# Tuning an antibody Fv against a Thermoflavimicrobium spore coat protein

The starting Fv sits against a mostly helical face of a Thermoflavimicrobium spore coat protein. Its heavy chain (HC) covers a hydrophobic patch and nearby charges, while its light chain (LC) meets a polar stretch. Every structure and binding call here is predicted, not measured.

Target: MEQLTQMELTHVEELLSMEALAVKKYKLYSEQCKEKEWIPLFQEAMNQHQQRIKQLINQLRKHDGKETRKH

Starting design: VH: EVQLQESGPSLVKPSQTLSLTCSVTGDSLRYRLKNWIRKFPGNKLEYMGYILTERFTIYNPSLKSRISITRDTSKNQYYLQLNSVTTEDTATYYCARDRDEDELWYWGQGTTLTVSS VL: DVLMTQTPLSLPVSLGDQASISCRSSQSLVDGDGDNGLEWYLQKPGQSPKLLIYKASNRASGVPDRFSGSGSGTDFTLKISRVEAEDLGVYYCFQTQHLSYTFGAGTKLELK

Predicted structure:
Amino acid sequence: MEQLTQMELTHVEELLSMEALAVKKYKLYSEQCKEKEWIPLFQEAMNQHQQRIKQLINQLRKHDGKETRKH
Amino acid sequence: EVQLQESGPSLVKPSQTLSLTCSVTGDSLRYRLKNWIRKFPGNKLEYMGYILTERFTIYNPSLKSRISITRDTSKNQYYLQLNSVTTEDTATYYCARDRDEDELWYWGQGTTLTVSS
Amino acid sequence: DVLMTQTPLSLPVSLGDQASISCRSSQSLVDGDGDNGLEWYLQKPGQSPKLLIYKASNRASGVPDRFSGSGSGTDFTLKISRVEAEDLGVYYCFQTQHLSYTFGAGTKLELK
């Protein structure tokens, strides 16, 4: 997806914000969790959201400096 | 060609707020990682954080209570603010921007800031 | 967050020597694609840092082939096959897999 409409671009930025919130939440959960068996699960969830953030940023980078697609 | 330049004061008193500007020419900053890094006397580098958008900033946890990174895409600039400085904040401050797969490809020349009475 | 341990902190060499610098991370740097978020930078006196290696083993454009990076997971090495005068300075490893990003403490490559 090298070119995005303005609506699609806004949606990617909204998804990025949601993923950033999820990373913050799972980091907090891993720090507050009393059950050490659960900490790796929260860290893995955090890592999965970090990977999605990288993917979304890469899509924004591919669009950056290009014309926004209409329609 | 992409160029970055740091600007701001060279001397700040303890307890004050440090404010620096990174000005970028030659390319857009809109969806790029806009980083701040500092080098202490003794050659230790510290990654301070980045801003991608107003809703997505990442800060070094050791600075989180004191740091703010903001941007102004219309001016192609981004900014560092560090509150409540001490002499331990004396360092050379760099702005840096990513390239496609490289996180810190474009660097400013650096600006030395001294925190002293 | 992720601790990056660099050894040695000082590496005295003679020109023409091989040099080897180690970097170890407290967490795996492997991403979902199997790439390692590990970079190497060189800062020469009076200059800004310059990227040498990205994704653990890829030379950045303009970097001579005497530089090589290797390793995966938590254990990484930068090697210089024959040190030249322009290679002197401080070398840093840098991880980009986990937020917030972190540098190693640096390795000063200097003449004996």

Numbering is sequential along each chain, rather than by an antibody scheme, and residues without HC or LC belong to the target. Each mutant is built on and compared with the template, the best design so far.

## 1. HC Y31W and LC H98Y

HC Y31, in CDR-H1, hydrogen-bonds to E13 and rests against L60; LC H98, in CDR-L3, grazes N47 and Q50. Predicted binding is essentially unchanged. The tryptophan reaches L9 but gives up the E13 hydrogen bond, possibly an even trade, and the new tyrosine stays peripheral.

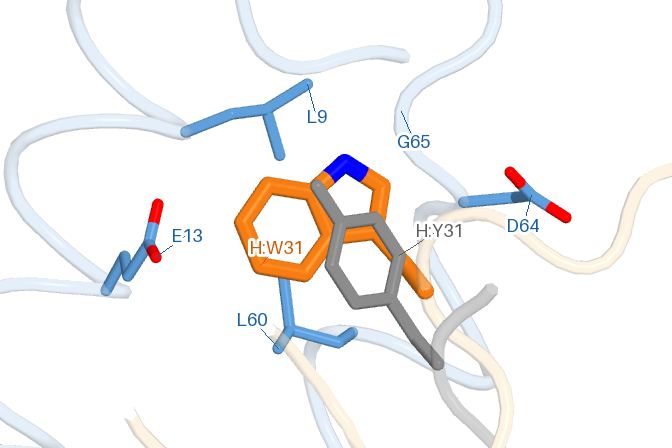
HC Y31W near L9, E13 and L60, with the old side chain gray, the new one orange and target residues blue. In every panel, a dashed line is a polar contact in that particular model; the text counts only contacts that most of the models share.

## 2. HC D100Q

HC D100, in CDR-H3, only brushes R61. The substitution is predicted to be tolerated. Glutamine makes a backbone hydrogen bond with R61, but LC bonds to Q51 and K54 disappear, perhaps cancelling the gain.

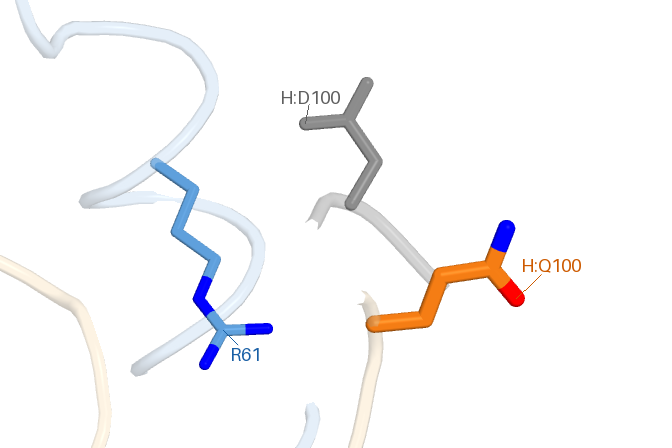
HC D100Q beside R61.

## 3. LC Q97K

LC Q97, in CDR-L3, hydrogen-bonds to K54. Computed binding goes up, and this becomes the template. In a shifted pose, the lysine bonds to N47 and Q50, whose amide oxygens probably suit a long donor. LC D31 now forms a salt bridge with K54.

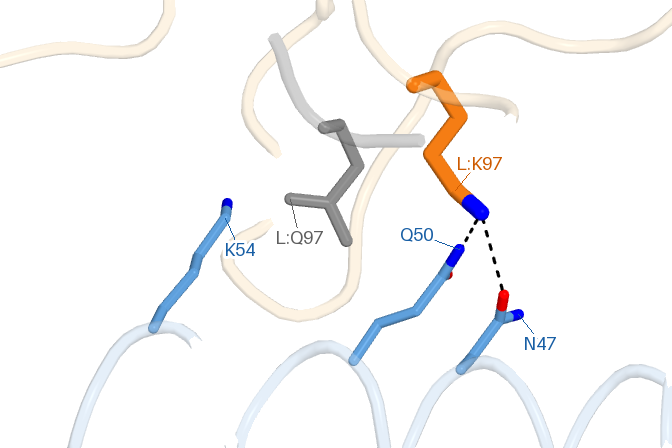
LC Q97K with N47, Q50 and K54.

## 4. HC L52E

HC L52, in CDR-H2, lies against I57. This mutant ranks far lower. No reliable pose emerges, plausibly because burying a carboxylate against a hydrophobic surface is costly.

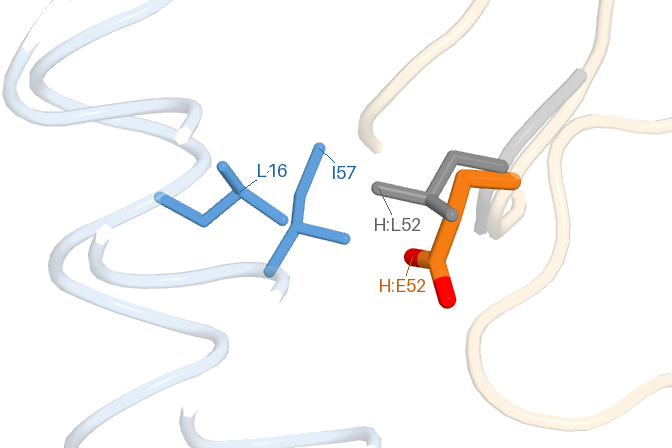
HC L52E overlaid on the template's pose, near L16 and I57.

## 5. HC L52I and HC F56I

HC L52 touches I57, and HC F56, also in CDR-H2, covers L16, A20 and I53. Together, the substitutions are predicted to impair binding. The pose moves; HC I52 keeps I57, but HC I56 misses I53. Reduced coverage may be responsible, though neither substitution is isolated.

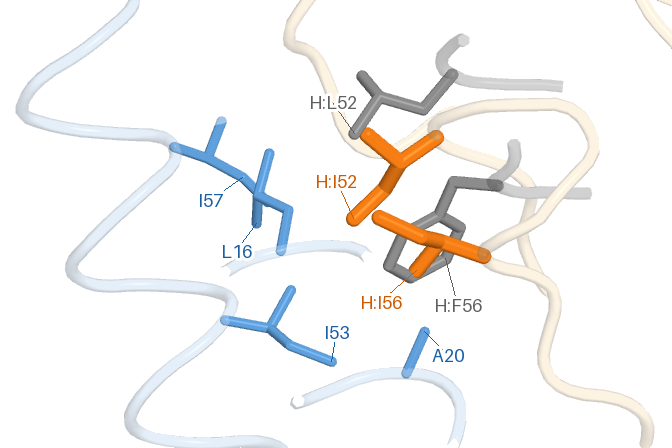
HC L52I and HC F56I among L16, A20, I53 and I57.

## 6. HC Y31K and LC D31T

HC Y31 bonds to E13, contacts L60 and D64, and has a backbone bond with R61. LC D31, in CDR-L1, pairs with K54. Predicted binding is reduced. The pose shifts and the lysine bridges to E13, while the threonine loses K54. Removing the ring, the acid or both could explain the decline.

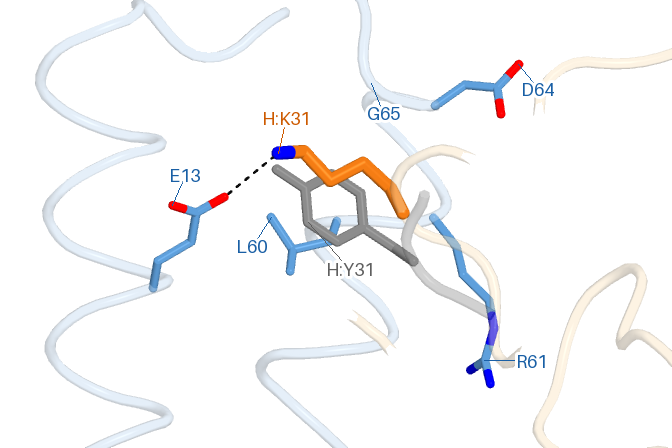
HC Y31K with E13, L60, R61 and D64.

## 7. LC G32S

LC G32, in CDR-L1, has no persistent target contact in this template. Computed binding goes down. Serine adds a hydrogen bond to Q51, so the contacts don't explain the result; the loop may need glycine's flexibility.

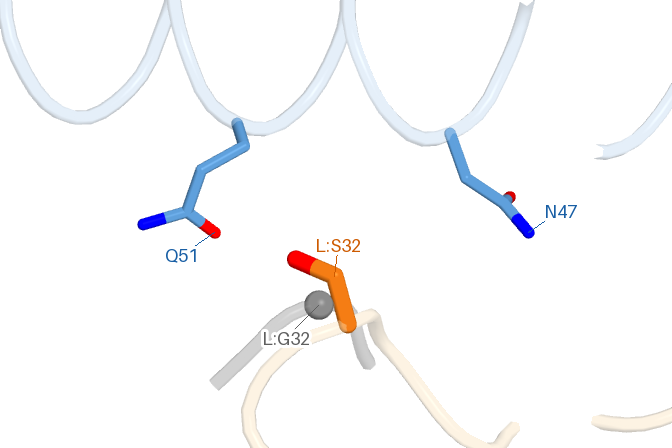
LC G32S near N47 and Q51.

## 8. HC F56Y

HC F56 sits on L16, A20 and I53. Predicted binding holds about level. Tyrosine keeps A20 and I53 and trades L16 for V23 as the pose shifts, suggesting that either ring can cover this patch.

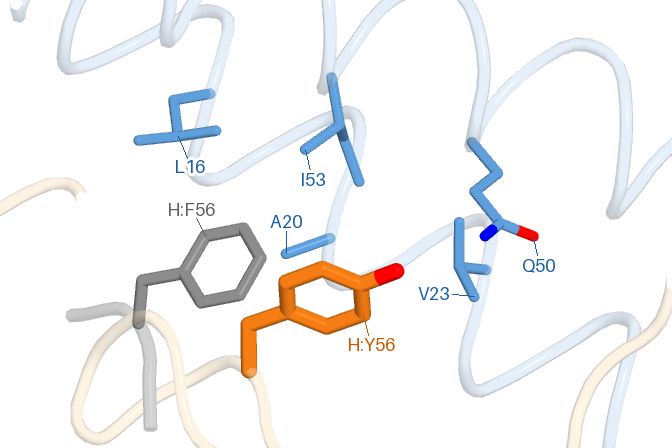
HC F56Y among L16, A20, V23 and I53.

## 9. HC S28I and HC R32Q

In CDR-H1, HC S28 skims D64, and HC R32 presses against the like-charged R61. Predicted binding is improved, and both substitutions enter the template. Isoleucine finds no lasting contact, and glutamine only brushes R61 and D64. The pose adjusts, bringing HC L29 and HC R30 onto D64 and HC Y31 onto L9. Relief of charge repulsion is plausible, but the substitutions aren't tested separately.

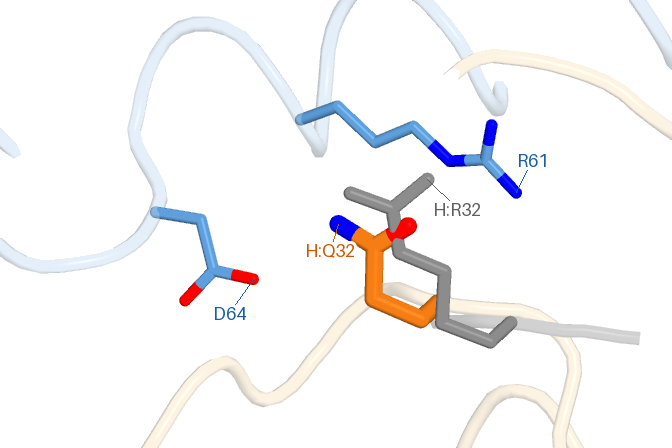
HC R32Q beside R61 and D64.

## 10. HC Y31S

HC Y31 now spans L9, L60, R61 and D64, with backbone bonds to the last two. The mutant ranks lower. In a changed pose, serine bonds to D64 but cannot reach L9, and HC R30 leaves D64 for E13. The ring probably fills space and steadies the loop.

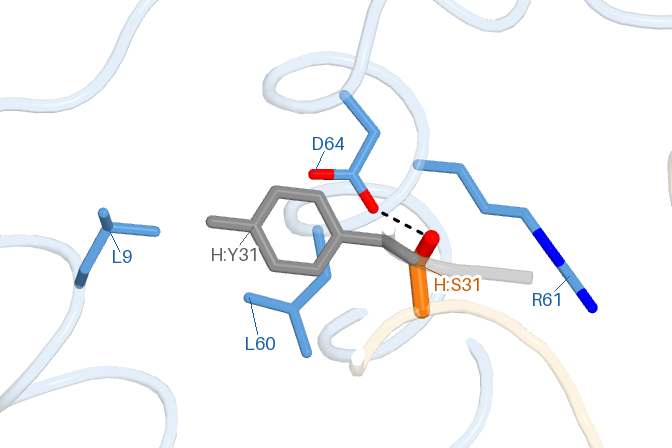
HC Y31S with L9, L60, R61 and D64.

## 11. HC D102A

HC D102, in CDR-H3, makes no consistent target contact. The substitution is predicted to be severely damaging. Alanine makes none either, and although CDR-H1 loses some contacts with R61 and D64, that hardly explains so large a drop. The aspartate may support loop shape or favorable overall charge.

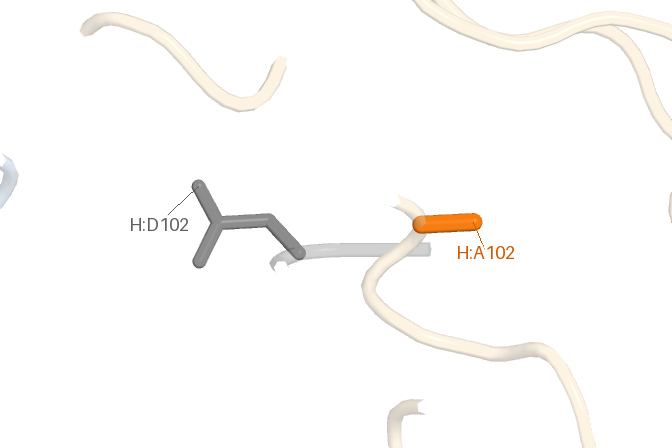
HC D102A, with the template overlaid on the mutant's pose and no target residue close enough to draw.

## 12. LC D33R

LC D33, in CDR-L1, hydrogen-bonds to Q51. This change is predicted to impair binding. Arginine only grazes Q51, and its positive charge is probably unwelcome near K54.

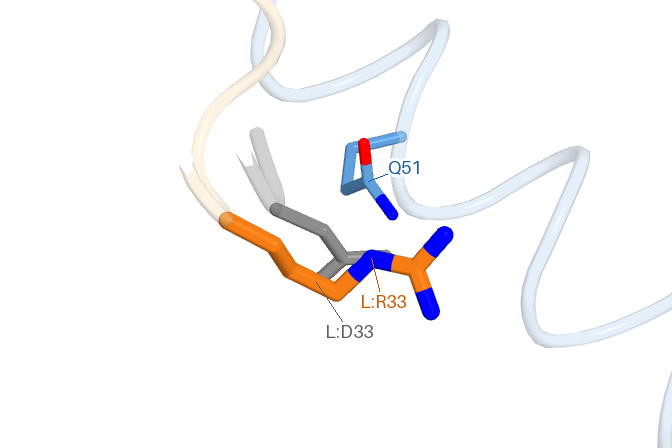
LC D33R beside Q51.

## 13. HC L29T and HC F56G

HC L29 leans on D64, while HC F56 covers L16, S17, A20 and I53. Computed binding goes down sharply. The pose shifts, threonine meets E67, and glycine retains just a faint touch on A20. Uncovering the hydrophobic patch is the likely cost, though the threonine may contribute.

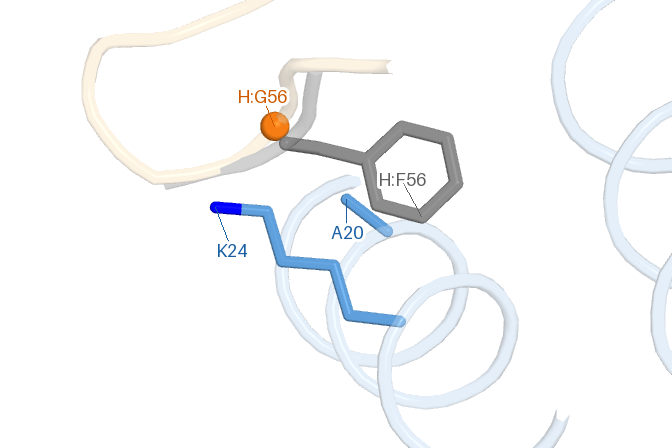
HC F56G near A20 and K24, with the template overlaid on the mutant's pose.

## 14. HC R30G

HC R30, in CDR-H1, holds D64 through a salt bridge and a backbone hydrogen bond. Predicted binding is reduced. Glycine keeps neither, and HC L29 also slips off D64, suggesting that the arginine helps anchor this loop.

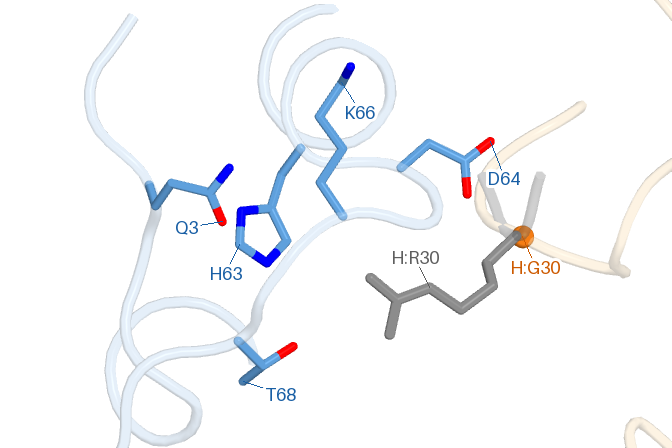
HC R30G near Q3, H63, D64 and K66.

## 15. HC Y31W

HC Y31 contacts L9, L60, R61 and D64, and this time tryptophan is introduced alone. The mutant ranks lower. The larger ring adds E13, but the loop loses backbone bonds to D64. Extra bulk seemingly disturbs the way CDR-H1 sits in this template.

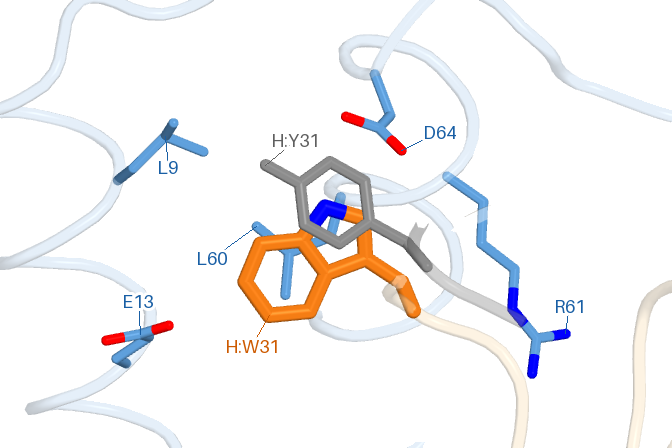
HC Y31W with L9, E13, L60, R61 and D64.

## 16. LC K97H

LC K97 hydrogen-bonds to N47. Computed binding goes down. Histidine only skims N47, Q50 and K54, probably because it is shorter and less flexible than lysine.

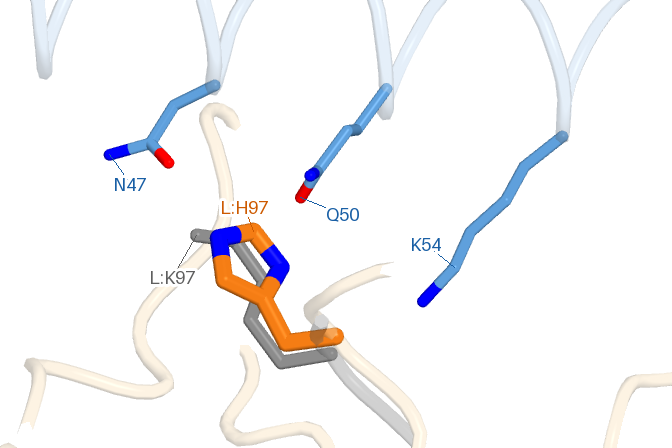
LC K97H with N47, Q50 and K54.

## 17. HC L29K

HC L29 rests against D64. The substitution is predicted to be advantageous and joins the template. Lysine keeps that contact, and HC R55 gains a salt bridge with E13. Positive charge likely suits the acidic D64, although the lysine forms no salt bridge itself.

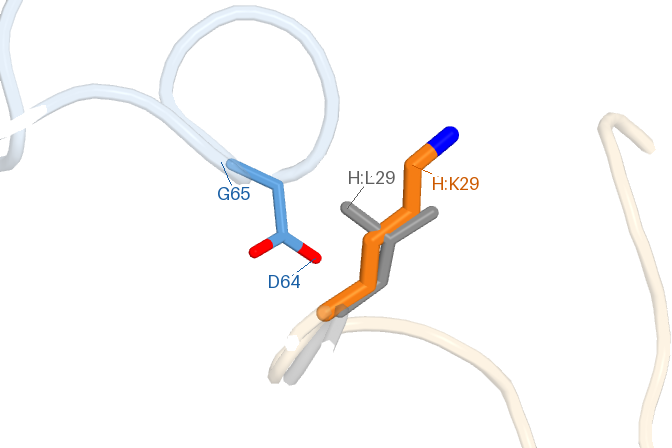
HC L29K beside D64 and G65.

## 18. LC D31L

LC D31 forms a salt bridge with K54. With leucine there, predicted binding is reduced. It makes only glancing contact with Q51 and K54. HC D102 picks up K54, but apparently cannot make up for the lost pairing.

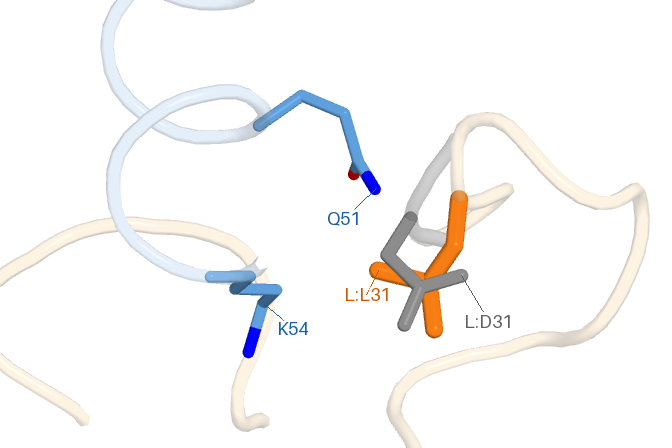
LC D31L near Q51 and K54.

## The final design

Mutant 17 is the best overall, carrying HC S28I, HC L29K, HC R32Q and LC Q97K. Its predicted binding is greatly improved over the start, and the modelled interface is moderately confident.

Final design: VH: EVQLQESGPSLVKPSQTLSLTCSVTGDIKRYQLKNWIRKFPGNKLEYMGYILTERFTIYNPSLKSRISITRDTSKNQYYLQLNSVTTEDTATYYCARDRDEDELWYWGQGTTLTVSS VL: DVLMTQTPLSLPVSLGDQASISCRSSQSLVDGDGDNGLEWYLQKPGQSPKLLIYKASNRASGVPDRFSGSGSGTDFTLKISRVEAEDLGVYYCFQTKHLSYTFGAGTKLELK

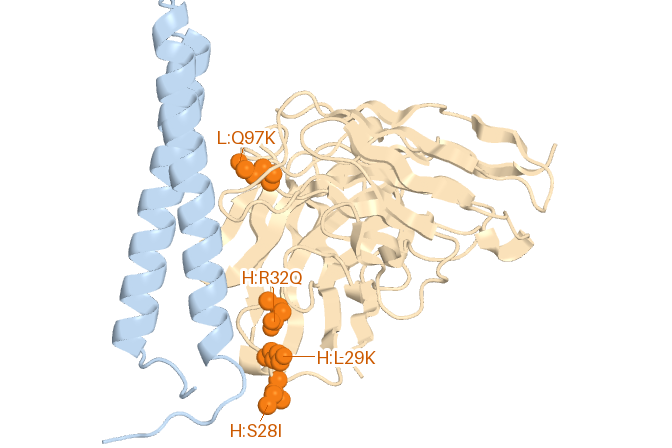
The final complex, with the target pale blue, the binder pale orange and side chains that differ from the start as orange spheres.

## What this target wants

The predictions favor hydrophobic cover in the middle: leucine at HC 52 against I57 and L60, and phenylalanine or tyrosine at HC 56 over A20 and I53. Tyrosine at HC 31, spanning L9 to D64, outranks both serine and tryptophan when each is introduced alone.

Around that core, they favor complementary polar groups: HC K29 and HC R30 near D64, LC D31 and LC D33 facing K54, and LC K97 toward the N47 region. Neutral HC Q32 near R61 also looks suitable, though it arrives together with HC I28.

The models argue against an acid at HC 52, stripping away the aromatic rings, or replacing the CDR-L1 aspartates. They also favor keeping LC G32 and especially HC D102, whose contacts understate their importance.